Side-chain swaps in a nanobody against peptide-methionine (R)-S-oxide reductase

Target, the reductase from Alphaproteobacteria: MNKNLTPEQKHILHEKGTEPSGSSPLNYEKRKGDYYCVGCGTKLFESNRKYESGTGWPSFFEELPNVFETKIDNSIGSPRTEYHCKKCGGHHGHIFDDGPKPTGKRYCNNGLCLVFVAKK

Starting nanobody (both chains are numbered sequentially): DVQLQESGGGSVQAGGSLTLSCTASGLVSYIATMGWYRQAPGKERELIATILYNGRTEYKDSVQGRFIITRDNTGDNTKSTVTLQMNRLKPEDTAVYYCNTRWGPPGRETWGQGTRVTVSS

Modelled complex:
């Protein structure tokens, strides 16, 4: 487990926080590469599954297999599907059904929860 | 939470112009989009103009080239104001116009009170 998390990263991972819209430099990240959990280093997403959703949070239409667990989140008065890292339990964000083909899903991730490693 | 305050609207002759304003306050750093919907009598509410977190704008075809959405970011980090300049108005633009924002955590939505626009022939 990463022992060097910032207070902001701990707030999101452990207390289900949300970063401000547009605040993550990962909103603008276009390079080929992979996205890892900042809490435990699990590889979560590949760049070819990332897309621009217009929301201001890093967005993916598909996860790697078996890397997340989900639960229903009723905190905003209607149910949302929360997802968190299976290995460390750290909160990452919410899944929506407004994403692009082929999955129709949008994984809306806090960028503070991710470490990007570029290829080549 | 995000709160919206609308202003502008009113009556105008066809060919005229009006400006609507929408000021967001509260958790404004969490705003993903701001924009306007309109609802004419007997019609469904329709999205007509949107401005995204990165400044990109999107318009419904029926208003493209006539309506201009802009965001005023001068000076005040506690508020975000969006303006809809409506030019060359037609009677079919007569509707109640609603400011809308989608904000964080993703999935939250706030509506303005609605502003009547009447365009007479």
């Amino acid at each position: 487990m990463n022992k060097n998390l910032t207070p902001e990263q701990k707030h999101i991972l452990h207390e289900k926080g949300t970063e401000p819209s547009g605040s993550s430099p990962l909103n603008y990240e276009k390079r080929k590469g992979d996205y890892y959990c900042v809490g435990c280093g699990t590889k979560l997403f590949e760049s070819n599954r990332k897309y621009e959703s217009g929301t201001g949070w890093p967005s993916f239409f598909e996860e790697l297999p078996n890397v997340f667990e989900t639960k229903i989140d009723n905190s905003i008065g209607s149910p949302r599907t929360e997802y968190h890292c299976k290995k460390c339990g750290g909160h990452h964000g919410h899944i929506f059904d407004d994403g692009p083909k082929p999955t129709g899903k949008r994984y809306c991730n806090n960028g503070l929860c991710l470490v990007f490693v570029a290829k080549k | 939470d995000v709160q919206l305050q609308e202003s502008g609207g009113g009556s105008v002759q066809a060919g005229g112009s009006l400006t609507l304003s929408c000021t967001a306050s509260g958790l404004v750093s969490y705003i993903a989009t701001m924009g306007w919907y309109r609802q004419a009598p007997g019609k469904e509410r329709e999205l007509i103009a949107t401005i995204l977190y990165n400044g990109r704008t999107e318009y419904k075809d029926s208003v493209q080239g006539r309506f201009i959405i802009t965001r005023d970011n001068t000076g005040d980090n506690t508020k975000s104001t969006v303006t809809l300049q409506m030019n060359r108005l037609k009677p079919e633009d007569t509707a109640v116009y609603y400011c809308n924002t989608r904000w964080g955590p993703p999935g939250r939505e706030t509506w303005g009170q609605g502003t009547r626009v009447t365009v007479s022939s």

All structures here were computer models, and their effects on binding were predicted rather than measured.

1. P106D, in CDR3, was predicted to bind far more tightly than the starting design. Pro106 had rested against the target's Trp57, Phe96 and Cys108, with a backbone hydrogen bond to Arg80. Asp106 kept only the Phe96 contact, but the neighbouring Pro105 now reached Phe96 and made a backbone hydrogen bond to the target's Arg106. Removing a rigid proline may have let the loop settle differently. This variant became the template, the design on which further swaps were made.

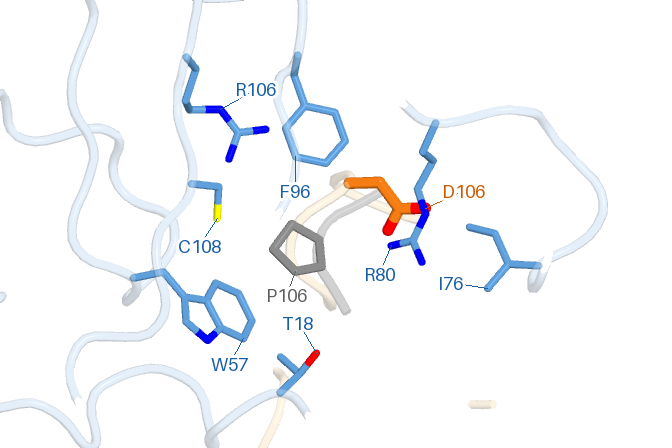
P106D near the target's Trp57, Arg80 and Phe96, with the old side chain gray, the new one orange and target residues blue. Dashes in these pictures mark polar contacts in a single prediction; only those that persist from model to model count as bonds in the text.

2. L52P in CDR2, together with P105L in CDR3, ranked far lower than the template, which was kept. Leu52 had only grazed the target's Gly54, whereas Pro105 had sat against Trp57 and Phe96. The variant could not be placed reliably on the target. A new proline could have distorted CDR2, or losing one could have loosened CDR3, and the two effects could not be separated.

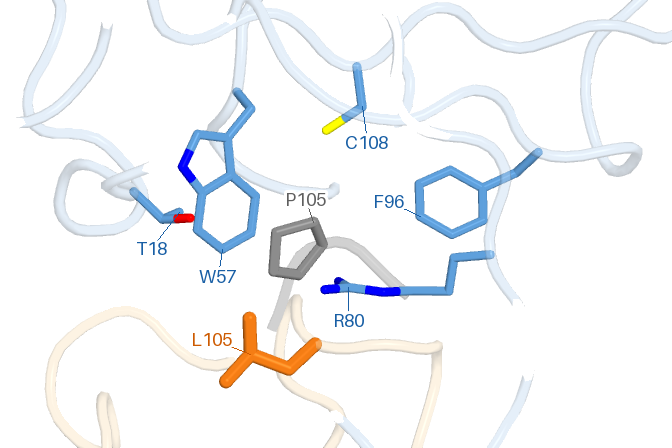
P105L overlaid on the template's pose, near the target's Trp57, Phe96 and Cys108.

3. G107R, in CDR3, was predicted to be helpful and was carried forward. Gly107 had made no lasting contact. Arg107 formed a salt bridge with the target's Asp98, hydrogen-bonded to the backbone of Ser53 and lay against Thr55. These gains apparently outweighed the nearby positive charge of the target's Arg106 and a lost contact between the binder's Tyr53 and the target's Glu52.

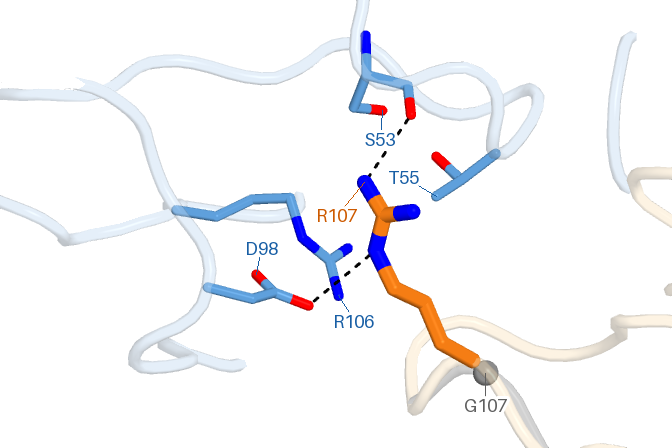
G107R with the target's Ser53, Thr55, Asp98 and Arg106.

4. With I31H in CDR1, the nanobody was predicted to bind much more weakly, and the swap was dropped. Ile31 had hydrogen-bonded to the target's Ser21 through its backbone, while the histidine variant had no dependable pose. Since histidine has the same backbone groups, the isoleucine side chain may have been holding the loop in position.

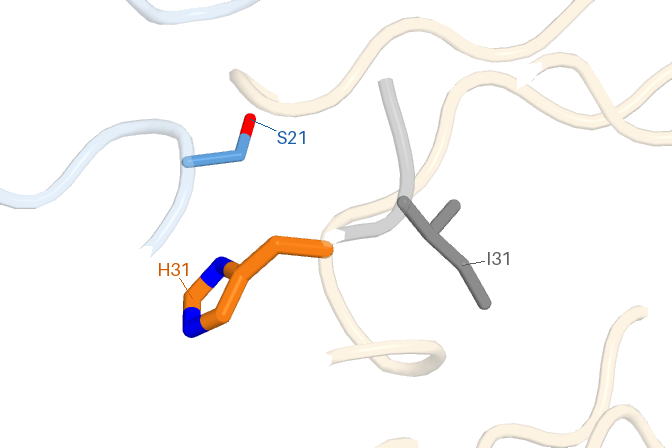
I31H overlaid on the template's pose, beside the target's Ser21.

5. I31T also ranked far lower and was discarded. Thr31 lost the hydrogen bond to the target's Ser21 and scarcely reached that residue, although the binder's Thr33 gained a hydrogen bond to the backbone of the target's Gly54. Threonine is branched like isoleucine but smaller and more polar, so branching alone seemed insufficient to support CDR1.

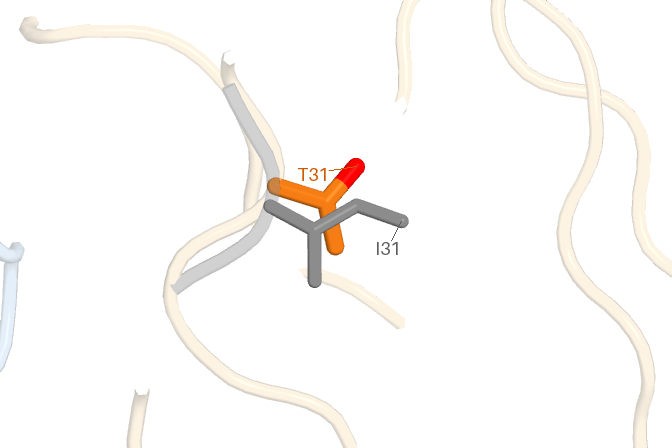
I31T, with no target residue close enough to be drawn.

6. D106G was predicted to be harmless, but with no gain the template kept its aspartate. In this template, Asp106 formed a salt bridge with the target's Arg80 and touched Phe96. Glycine gave up the bridge and only brushed Phe96 and the target's Arg106, while the binder's Pro105 picked up Cys108 and its Tyr53 regained Glu52. The earlier benefit of P106D therefore probably owed more to removing proline than to adding charge.

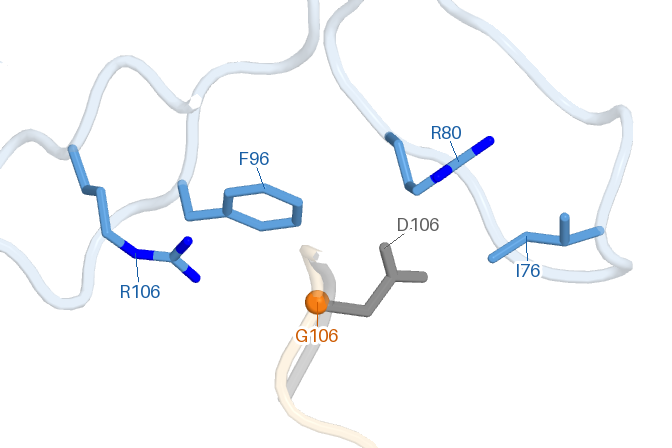
D106G near the target's Arg80, Phe96 and Arg106.

7. A32N, in CDR1, ranked level with the template and was not adopted. Asn32 kept alanine's packing against the target's Thr55 and added a hydrogen bond to that residue's backbone. A polar group must shed water to form such a bond, which may have cancelled the benefit.

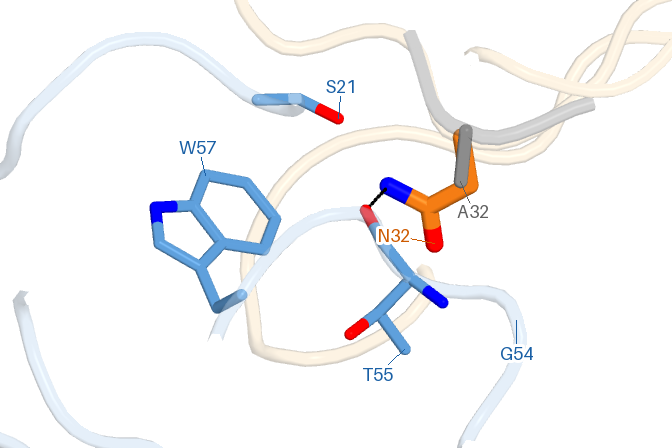
A32N near the target's Gly54, Thr55 and Trp57.

8. Combining I31P with R107W was predicted to be very harmful, leaving the template unchanged. No trustworthy pose emerged. Proline lacks the backbone NH that may have served in the bond to the target's Ser21, and tryptophan cannot replace arginine's salt bridge to Asp98. Position 31 had already proved sensitive, so the result said little about tryptophan alone.

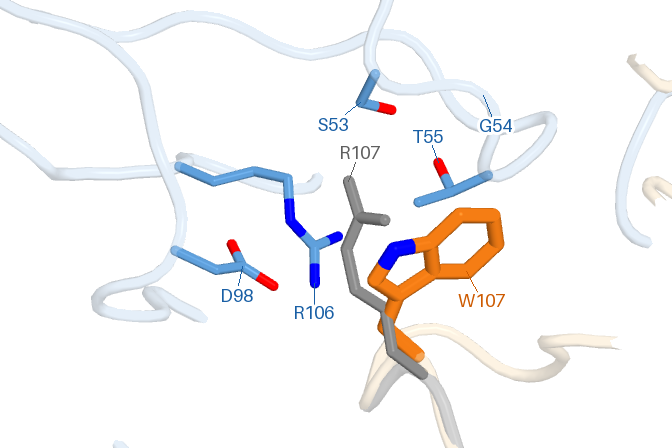
R107W with the target's Ser53, Thr55, Asp98 and Arg106.

9. Y30H, in CDR1, left predicted binding about the same, and tyrosine stayed. Tyr30 had hydrogen-bonded to the backbone of the target's Thr18 and leaned on Thr18, Pro20 and Trp57. His30 lost the bond and the Pro20 contact but still touched Thr18 and Trp57, suggesting that a smaller aromatic ring could do the essential work.

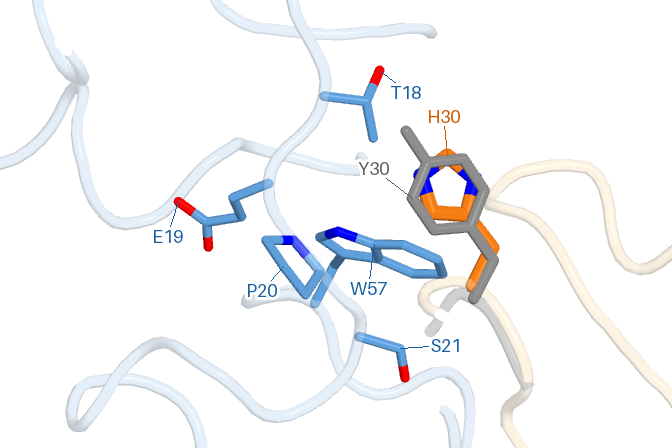
Y30H near the target's Thr18, Pro20 and Trp57.

10. A32I ranked neither higher nor lower and was set aside. The larger side chain reached the target's Trp57 as well as Thr55, and the binder's Pro105 gained Cys108. However, the binder's Ile31 lost its bond to Ser21, and its Tyr53 lost both a hydrogen bond to Glu52 and contact with Gly54. The extra bulk seemed to trade one set of contacts for another.

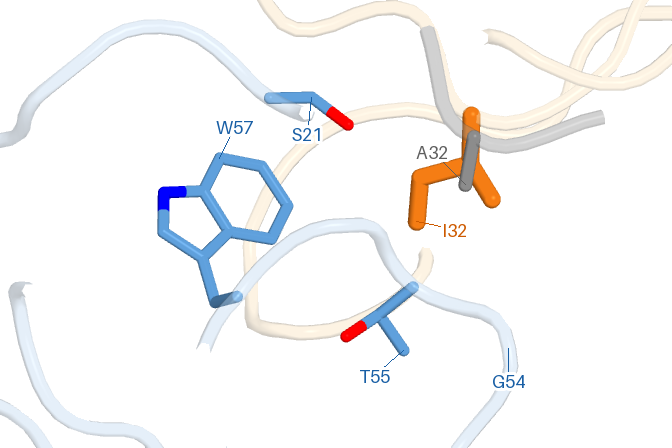
A32I near the target's Ser21, Thr55 and Trp57.

11. The CDR2 variant L52F was predicted to bind more tightly and became the template. Leu52 had no persistent contact, whereas Phe52 lay on the target's Gly54. Glycine leaves its backbone exposed, which plausibly suited a flat ring. Elsewhere, the binder's Tyr53 packed against the target's Glu52 again, and Pro105 added Thr18 and Cys108, so the benefit may have extended beyond the swapped residue.

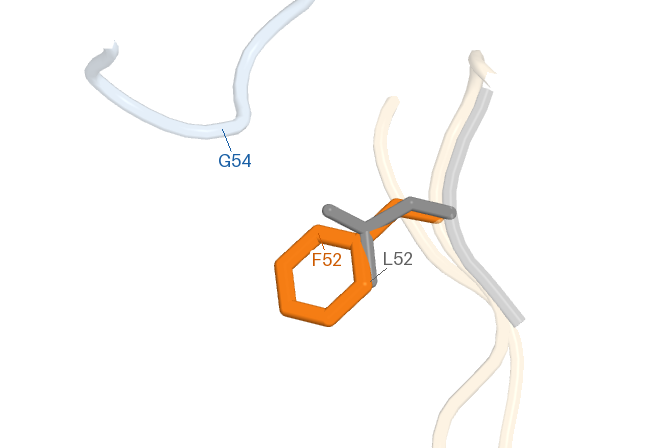
L52F beside the target's Gly54.

12. S29R, in CDR1, was predicted to be harmless but no better, so it was not kept. Both residues made a backbone-to-backbone hydrogen bond with the target's Ser21, and arginine also touched Pro20. What mattered at this position appeared to be the main chain.

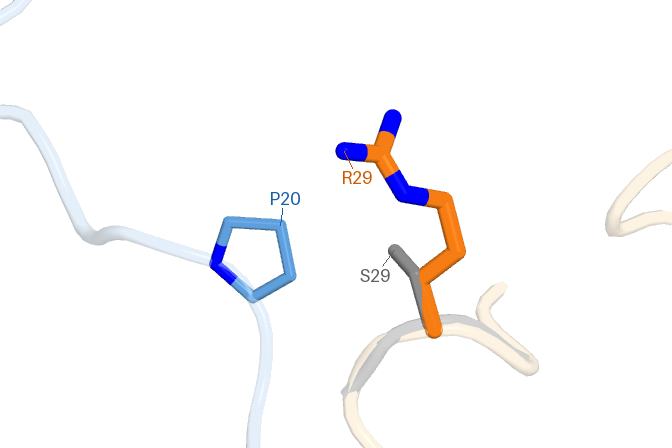
S29R beside the target's Pro20.

13. Y30R in CDR1, paired with G104K in CDR3, ranked much lower and was rejected. Tyr30 had covered the target's Thr18, Pro20 and Trp57, and Gly104 had just skimmed Trp57. The variant found no convincing pose. Long, charged side chains may have been ill suited to the surface around that tryptophan, though neither swap was tested alone.

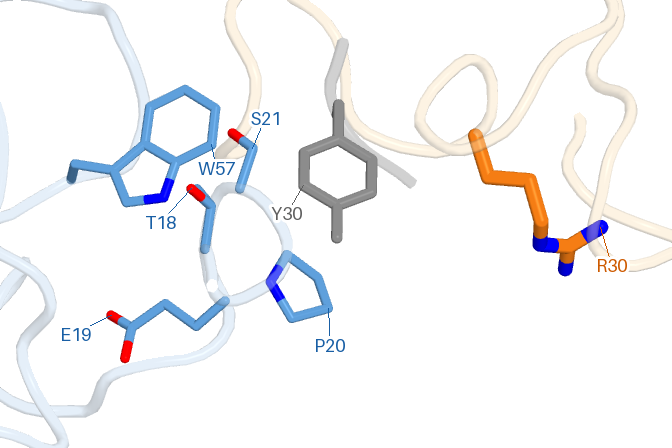
Y30R overlaid on the template's pose, near the target's Thr18, Pro20 and Trp57.

14. I31H, now made on the template carrying Phe52, was again predicted to be very harmful and was dropped. Where Ile31 had made its backbone bond to the target's Ser21, histidine once more left the pose uncertain. The improved CDR2 evidently could not compensate.

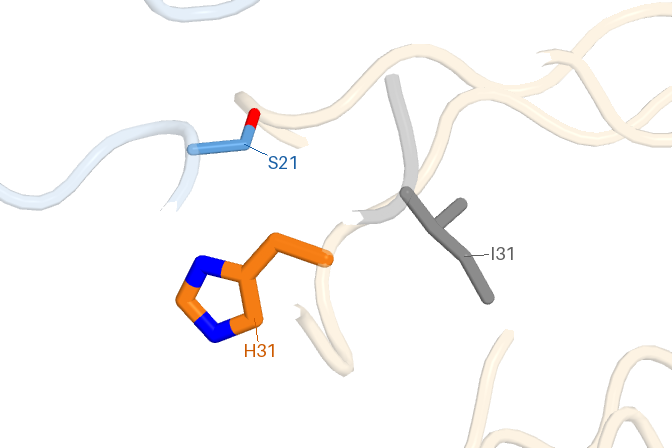
I31H overlaid on the Phe52 template's pose, beside the target's Ser21.

15. P105Y, in CDR3, was predicted to bind far more weakly, so proline remained. Tyr105 preserved proline's packing on the target's Thr18, Trp57, Phe96 and Cys108 and its backbone bond to the target's Arg106. It even added packing and hydrogen bonds with Arg80 and His94. The contacts did not explain the loss, although proline's compactness or rigidity may have mattered.

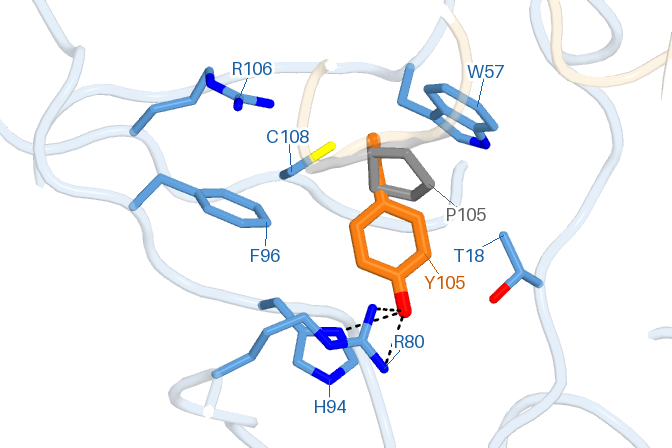
P105Y among the target's Trp57, Arg80, His94, Phe96 and Cys108.

16. A32S and T33S, made together in CDR1, ranked higher and formed the new template. Ser32 kept alanine's packing on the target's Thr55 and added a hydrogen bond to its backbone. Thr33 had lightly touched the target's Gly54, while Ser33 made no steady contact. Asparagine at 32 had made a similar bond without benefit, so serine's smaller size, the change at 33, or both may have been responsible.

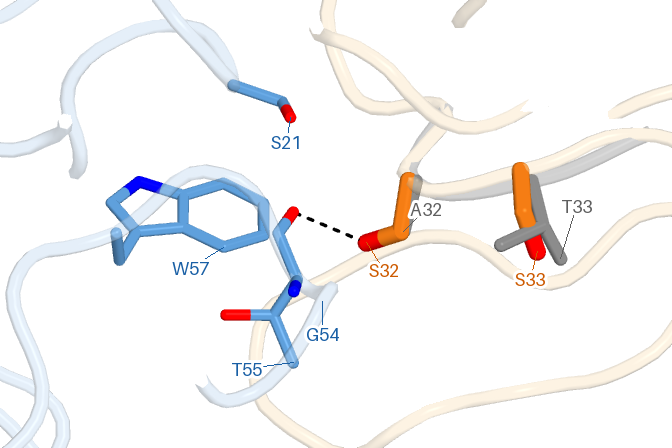
A32S and T33S near the target's Gly54, Thr55 and Trp57.

17. Y53R, in CDR2, was predicted to be very harmful and was not retained. Tyr53 had nestled among the target's Gly22, Asn27, Glu52, Gly54, Thr55 and Gly56, hydrogen-bonding to Glu52. Arg53 touched only Ser21 and Gly22, and formed no salt bridge with the glutamate. This glycine-rich surface seemed to need a broad ring more than a complementary charge.

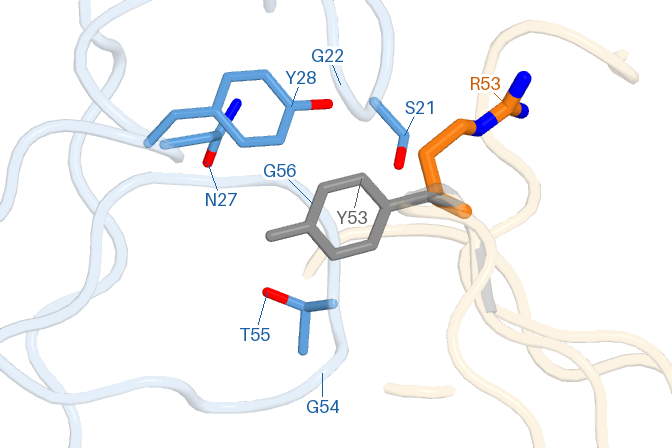
Y53R near the target's Ser21, Gly22, Gly54, Thr55 and Gly56.

The best design overall was variant 16, carrying A32S, T33S, L52F, P106D and G107R. It ranked far higher than the starting nanobody, and its interface was modelled with confidence.

Final sequence: DVQLQESGGGSVQAGGSLTLSCTASGLVSYISSMGWYRQAPGKERELIATIFYNGRTEYKDSVQGRFIITRDNTGDNTKSTVTLQMNRLKPEDTAVYYCNTRWGPDRRETWGQGTRVTVSS

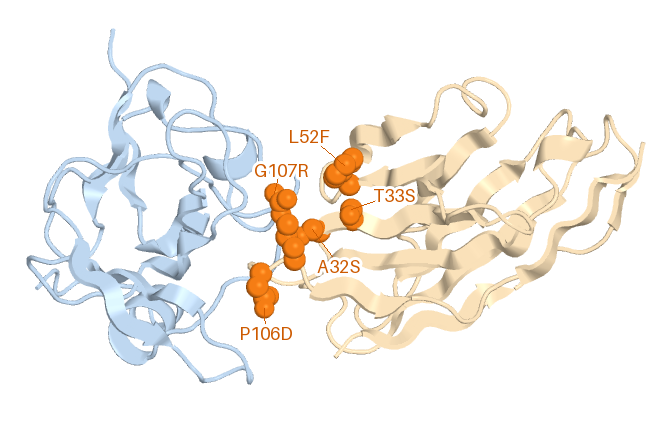
The final complex, with the target pale blue, the binder pale orange and side chains that differ from the start as orange spheres.

For this target, the predictions favored a compact proline at binder position 105, set against the target's Trp57, Phe96 and Cys108. Binder position 106 did well with either aspartate or glycine in place of proline, and 107 with an arginine reaching the target's Asp98. In CDR2, they favored aromatic rings at 52 and 53 over the target's glycine-rich surface around Gly54. In CDR1, they favored isoleucine at 31, backbone bonds to the target's Ser21, and serines at 32 and 33 as a pair. Position 30 accepted either tyrosine or histidine, and 29 either serine or arginine.

The predictions argued against histidine or threonine at binder position 31, arginine at 53 and tyrosine at 105, and against the pairs L52P with P105L, I31P with R107W, and Y30R with G104K. Extra contacts were no guarantee of tighter predicted binding, and the favored designs kept Ile31, Tyr53 and Pro105 while changing the residues next to them.